# Nanobody variants against a RelE/ParE family toxin

The target is a type II toxin-antitoxin system RelE/ParE family toxin from Methanomicrobiales.

Target sequence: MGLYEILVKAGAEKDITRLPYDVVPRILKKIEALSETPIPHGARKVSGTESLYRIRAGDYRIIYEVSHERRQITIVYVRHRHSAYRRL

Starting nanobody, numbered sequentially rather than by an antibody scheme: QVQLQESGGGLVQAGGSLRLSCAASGYTFSTLNYAWYRQAPGKEREFVAAIESNGILKYADSVKGRFTISRDNAKNTVYLQMNSLKPEDTAVYYCAALYFAGGRIGYYWGQGTQVTVSS

Computed backbone of the complex, before any changes:
């Protein structure tokens, strides 16, 4: 069985381009690892959803959707932990 | 795919200068954001400088005023001019290209070039 495909929504792309360059490599490494492990240790399901998850990367949270049927992970947001809870 | 190869590292005395080059091959050079990172032994890789496809330049506070990032689209090459070098600038310097294409994102990394600044 192949790896999950990683897709990035326009909102997440914008979030990543606004990150401090110091944190970008860690964020991208966490995202890439989802292709092998869509629901890693420490992942939390977003309340009120069946397919939306979040993981931590330092002071940031990565909000993503998992489709097992399509073997796809879609990165929705990358937000600082103090601002992420207001949306998801 | 983008392949990156750094060059120009070496041994230099404090106060000296070096110019690093990052030659890019493959994918469209001018549409990518490029950055330099560095890693000293026992430390995490840290940001140094970036040049974005729209011309925006960014620098880490520790190198502002001493380092200049630039690019030559005709040669598919990104440069890091390092002046007033200090022993704490000693590290392996890595070129990175950040891409966004078709809903995908990632970094391409070079192999690194050693810079050693002696006091």
């Amino acid at each position: 069985m192949g790896l999950y495909e990683i897709l990035v929504k326009a909102g997440a792309e914008k979030d990543i381009t606004r990150l401090p360059y110091d944190v970008v490599p860690r964020i991208l490494k966490k995202i890439e690892a989802l292709s092998e492990t869509p629901i890693p240790h420490g992942a939390r399901k977003v309340s009120g959803t069946e397919s939306l998850y979040r993981i931590r990367a330092g002071d940031y949270r990565i909000i993503y959707e998992v489709s097992h049927e399509r073997r796809q992970i879609t990165i929705v947001y990358v937000r600082h932990r103090h601002s992420a809870y207001r949306r998801l | 795919q983008v392949q990156l190869q750094e060059s120009g590292g070496g041994l230099v005395q404090a106060g000296g200068s070096l110019r690093l080059s990052c030659a890019a091959s493959g994918y469209t050079f001018s549409t990518l954001n490029y950055a330099w990172y560095r890693q000293a032994p026992g430390k995490e890789r840290e940001f140094v400088a970036a040049i974005e496809s729209n011309g925006i330049l960014k620098y880490a506070d520790s190198v502002k005023g001493r380092f200049t990032i630039s690019r030559d689209n005709a040669k598919n090459t990104v440069y890091l001019q390092m002046n007033s070098l200090k022993p704490e600038d000693t590290a392996v310097y890595y070129c990175a290209a950040l891409y966004f294409a078709g809903g995908r994102i990632g970094y391409y990394w070079g192999q690194g070039t050693q810079v050693t600044v002696s006091s």

Every structure and every statement about binding here comes from computation, not from experiment.

1. What does F100D do to the starting design, where Phe100 in the binder's CDR3 rests against the target's Glu13 and Thr17? Predicted binding is weaker. Asp100 puts a negative charge near the target's Glu13, and the binder's Ile105 and Trp109 also lose contacts. Repulsion and the missing aromatic ring probably both contribute.

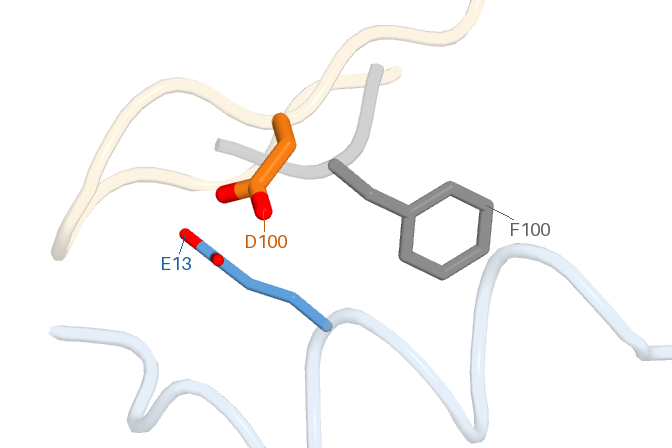
F100D beside the target's Glu13, with the old binder laid onto the new pose, the old side chain gray, the new one orange and the target blue. Only one of the repeated predictions is pictured each time, with dashes for its possible hydrogen bonds; a bond that most other predictions lack is treated as absent in the text.

2. The binder's Ile105, also in CDR3, touches the target's Val8, Ile16 and Leu28, so how does the larger ring of I105W fare there? The design is predicted to bind more weakly than the start. Trp105 keeps those partners and also reaches the target's Ile6 and Ile31. The added contacts do not explain the decline, though a rigid indole may fit this hydrophobic patch less comfortably than isoleucine.

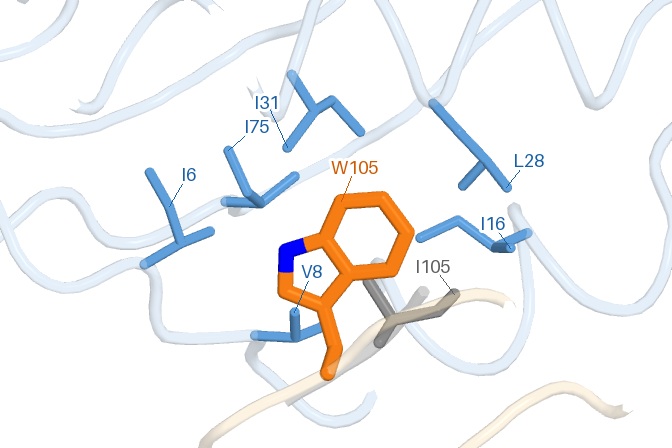
I105W among the target's Ile6, Val8, Ile16, Leu28, Ile31 and Ile75.

3. Does Y34F matter, when it only removes a hydroxyl from a CDR1 tyrosine with no lasting hold on the target? It does: predicted binding is stronger, and this design becomes the running best. Phe34 makes no steady contact either. Elsewhere, the binder's Phe100 picks up the target's Ile16 and its Arg104 meets the target's Leu7. Meanwhile its Glu44 loses a salt bridge to the target's Arg26, and its Ile105 lets go of the target's Ile16 and Leu28. The benefit is presumably indirect, perhaps through the way CDR3 settles.

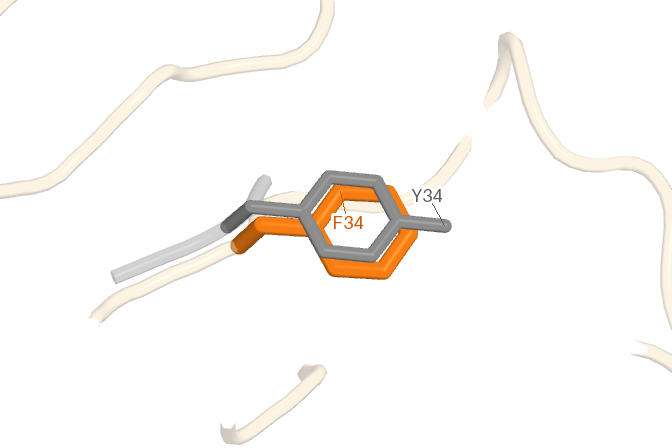
Y34F, with no target residue close enough to draw.

4. With Y34F carried forward, what comes of T28G, which strips the side chain from another CDR1 residue lying off the interface? Weaker binding is predicted. Gly28 stays clear of the target, and the binder's Ile105 regains the target's Leu28. Neither observation accounts for the result.

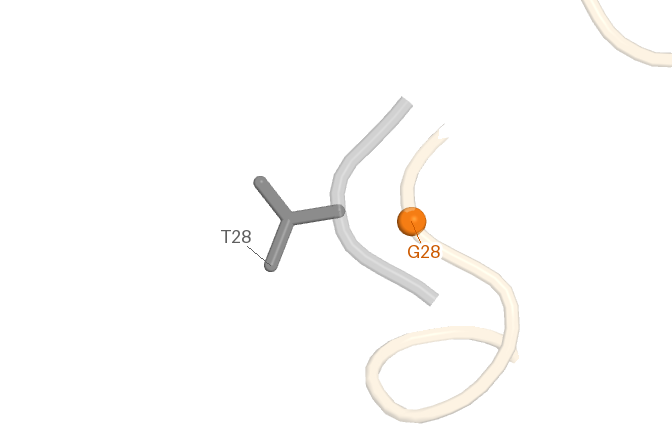
T28G, with no target residue near enough to show.

5. Lys58 in the binder's CDR2 lies against the target's Tyr21; what if K58F offers that ring an aromatic neighbor? Modelled binding is weaker than in the running best. Phe58 touches the same tyrosine and finds no new partner. Lysine's flexibility or charge may suit the spot better, but the contacts leave this open.

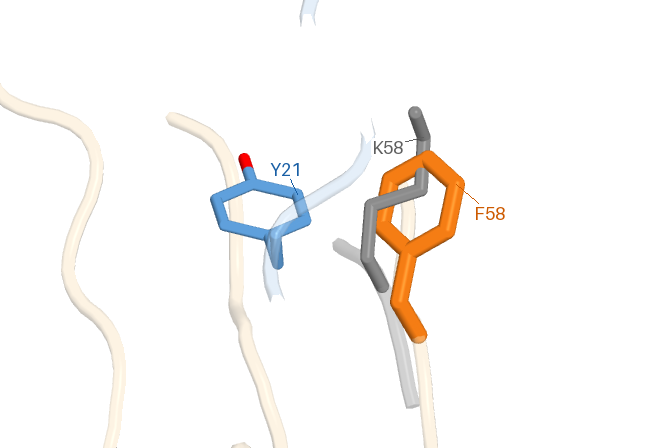
K58F next to the target's Tyr21.

6. How does the polar substitution I105Q play out, given that the binder's Ile105 leans on the target's Val8 in the running best? Predicted binding is far weaker. The pose shifts, and Gln105 makes a backbone hydrogen bond to the target's Glu13. The backbone bond from the binder's Gly103 to the target's Val8 disappears, as does the salt bridge from the binder's Arg104 to the target's Glu5. A well-sized hydrophobic side chain at 105 seems to anchor this whole stretch of CDR3.

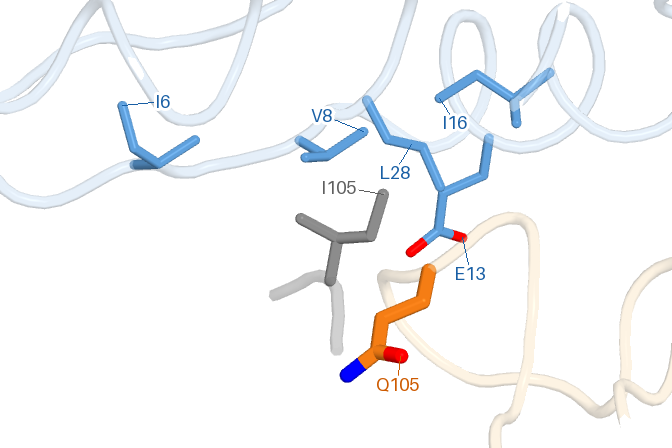
I105Q with the target's Ile6, Val8, Glu13, Ile16 and Leu28.

7. The binder's Gly103 hydrogen-bonds, backbone to backbone, with Val8 in a target strand, so what happens when G103K adds a side chain? The substitution weakens predicted binding. Lys103 preserves the bond, and the binder's Ile105 regains the target's Ile16, so lost contacts are not the explanation. Lysine's length or positive charge may be unwelcome beside the binder's Arg104.

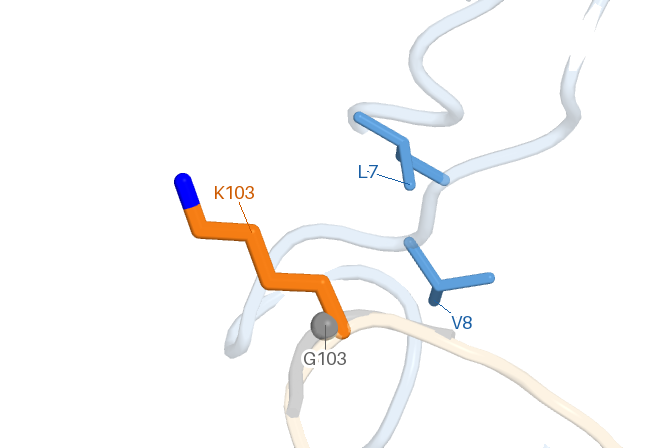
G103K alongside the target's Leu7 and Val8.

8. What about G106N, at a CDR3 glycine that has no regular partner on the target? Binding is predicted to be stronger, and the running best now carries Y34F and G106N. Asn106 has no steady partner either, but its neighbor Ile105 now reaches the target's Leu28 and Ile31, while the binder's Phe100 slips off the target's Thr17. Asparagine allows fewer backbone shapes than glycine and may help seat Ile105 in the hydrophobic patch.

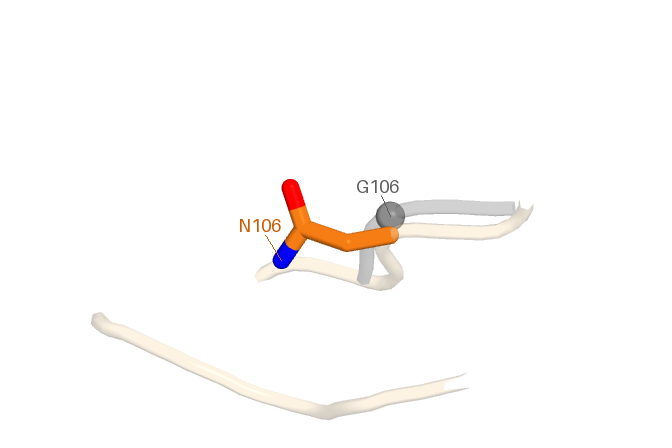
G106N, with no target residue within drawing distance.

9. How does T28G behave in this new background, where the binder's Thr28 still sits apart from the target? Predicted binding is about the same, so the threonine stays. Gly28 gains no contact and the interface is unaltered. Set beside design 4, this suggests that the cost of a substitution can depend on the rest of the sequence.

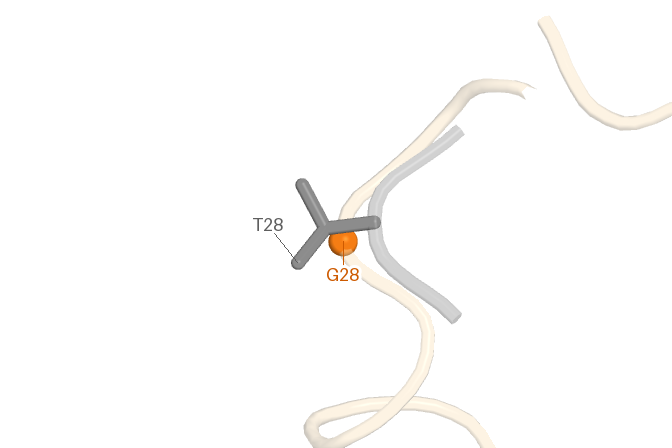
T28G, again with no target residue close enough to draw.

10. The binder's Phe100 now touches the target's Val8, Glu13 and Ile16; what does the positive charge of F100K do near that glutamate? The prediction is for far weaker binding. Lys100 forms no salt bridge, or any other lasting contact, and the binder's Leu98, Arg104 and Ile105 lose contacts too. Since either charge does worse than phenylalanine, the position probably depends on nonpolar surface, despite the acid nearby.

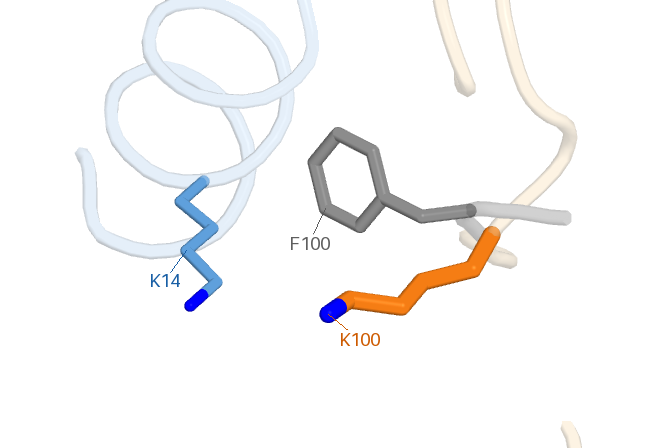
F100K near the target's Lys14, with the old binder laid onto the new pose.

11. What follows from G103N, a neutral amide at the binder glycine that pairs with the backbone of the target's Val8? Computed binding is essentially unchanged, and the running best keeps Gly103. Asn103 makes the same backbone hydrogen bond. Glycine is apparently not essential here, which points to something about lysine itself in design 7.

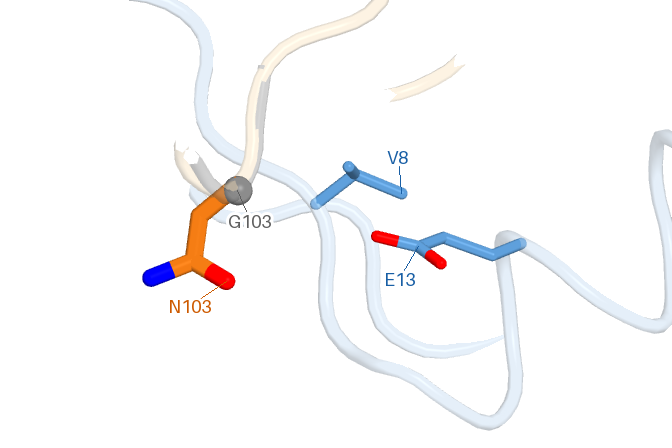
G103N with the target's Val8 and Glu13.

12. Glu52 in the binder's CDR2 hydrogen-bonds to the target's Tyr21, so where does E52Y lead? It leads to far weaker predicted binding. Tyr52 presses against the target's tyrosine without the hydrogen bond, and the binder's Tyr107 loses touch with the target's Pro25. A bulky, neutral ring looks like a poor replacement for a carboxylate, which is a good acceptor for a tyrosine hydroxyl.

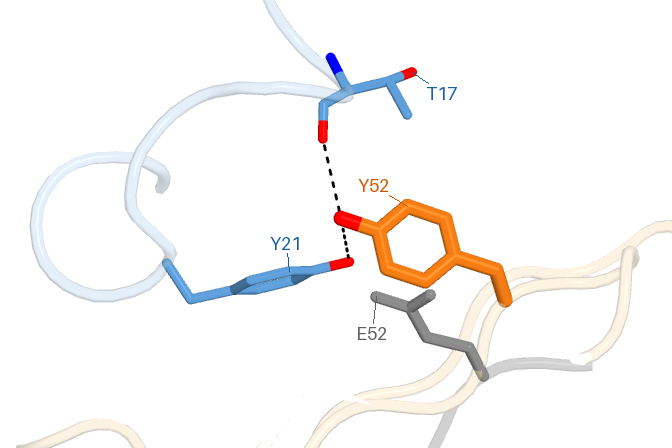
E52Y beside the target's Thr17 and Tyr21.

13. Does L32F make a difference, enlarging a CDR1 leucine that forms no consistent contact with the target? Predicted binding holds about level, and the substitution is not carried forward. Phe32 also stays out of contact. The binder's Phe47 gains a backbone hydrogen bond to the target's Asp22, and its Phe100 returns to the target's Thr17, seemingly to little net effect.

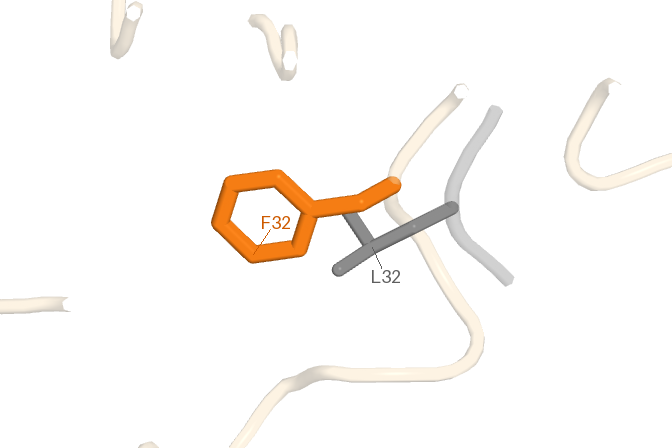
L32F, with no target residue near enough to appear.

14. The small Ala50 of the binder's CDR2 sits against the target's Tyr21; how is the longer side chain of A50M received? Binding comes out weaker in the model. Met50 still touches that tyrosine, but the binder's Ala35 no longer does. The two alanines probably leave a hollow for the ring, which methionine partly fills.

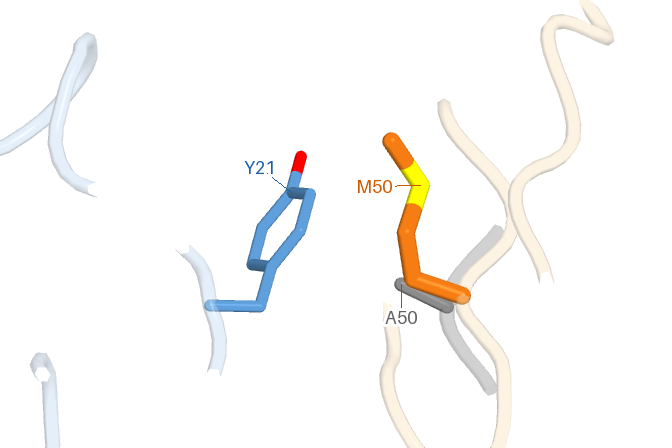
A50M against the target's Tyr21.

15. What does E52W bring, putting tryptophan in place of the binder glutamate that hydrogen-bonds to the target's Tyr21? Compared with the running best, predicted binding is far weaker. Trp52 touches the target's Thr17 and Tyr21 and even hydrogen-bonds to the latter, while the binder's Leu98 and Phe100 lose the target's Leu28 and Val8, respectively. A hydrogen bond alone is thus apparently not enough. Both aromatics tried here add bulk and remove a negative charge, and either change could be responsible.

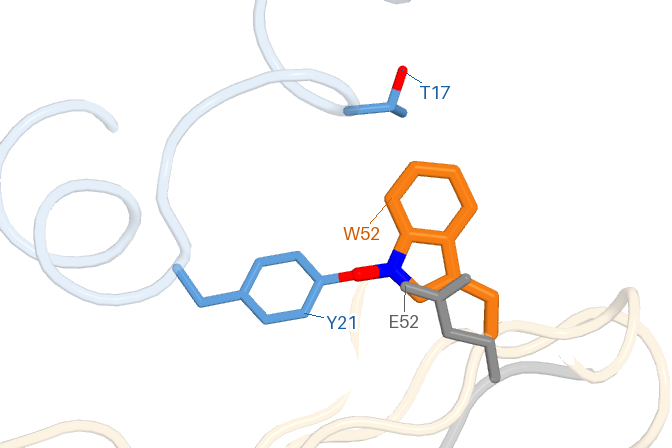
E52W with the target's Thr17 and Tyr21.

16. What is the effect of Y99N, which shrinks a CDR3 tyrosine lacking any stable target contact? Predicted binding strengthens, and the substitution joins the running best. Asn99 does not engage the target either. The binder's Phe47 gains its backbone hydrogen bond to the target's Asp22, while its Phe100 and Tyr107 release the target's Val8 and Val24, respectively. These shifts do not clearly explain the gain, which may come from the shape of the loop.

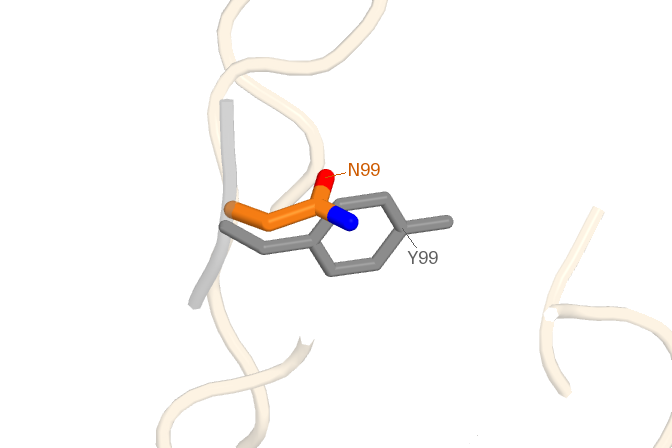
Y99N, with no target residue close enough to show.

The overall best is design 16, which combines Y34F, Y99N and G106N. Its interface is modelled with confidence, and its predicted binding is far stronger than that of the start.

Final sequence: QVQLQESGGGLVQAGGSLRLSCAASGYTFSTLNFAWYRQAPGKEREFVAAIESNGILKYADSVKGRFTISRDNAKNTVYLQMNSLKPEDTAVYYCAALNFAGGRINYYWGQGTQVTVSS

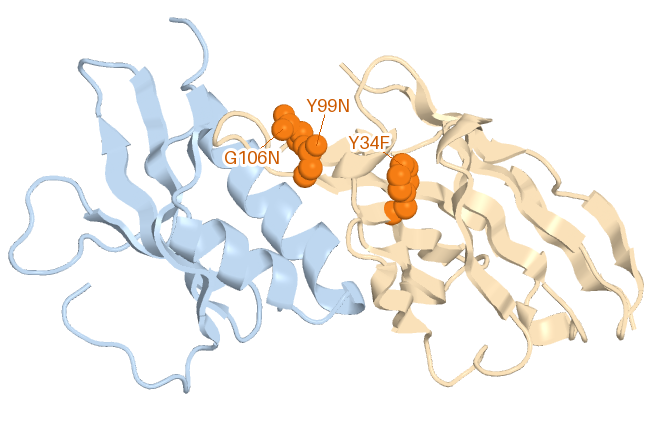
The whole final complex, with the target pale blue, the binder pale orange and the side chains from Y34F, Y99N and G106N as orange spheres.

On this target, the predictions favor a close fit around the helical Tyr21. The binder surrounds it with small side chains at Ala35 and Ala50, framework aromatics at Tyr37 and Phe47, a hydrogen-bonding Glu52 and a flexible Lys58. Next door, the binder's Tyr37, Tyr107 and Trp109 cover the target's Pro25. Methionine at 50 and phenylalanine at 58 are disfavored, and large aromatics at 52 much more so.

In CDR3, the predictions favor phenylalanine at 100, against the target's Glu13, Ile16 and Thr17, and isoleucine at 105, against its Val8, Leu28 and Ile31. Along the target's strand, glycine or asparagine at binder position 103 supplies the backbone bond to Val8, and the binder's Arg104 pairs with Glu5. The choices to avoid are a charge at 100, lysine at 103, and a polar or oversized side chain at 105.

Extra contacts from larger side chains do not in themselves mean stronger predicted binding. The predictions instead favor keeping the contact residues and supporting them with the binder's Phe34, Asn99 and Asn106, which appear to help without steadily touching the target.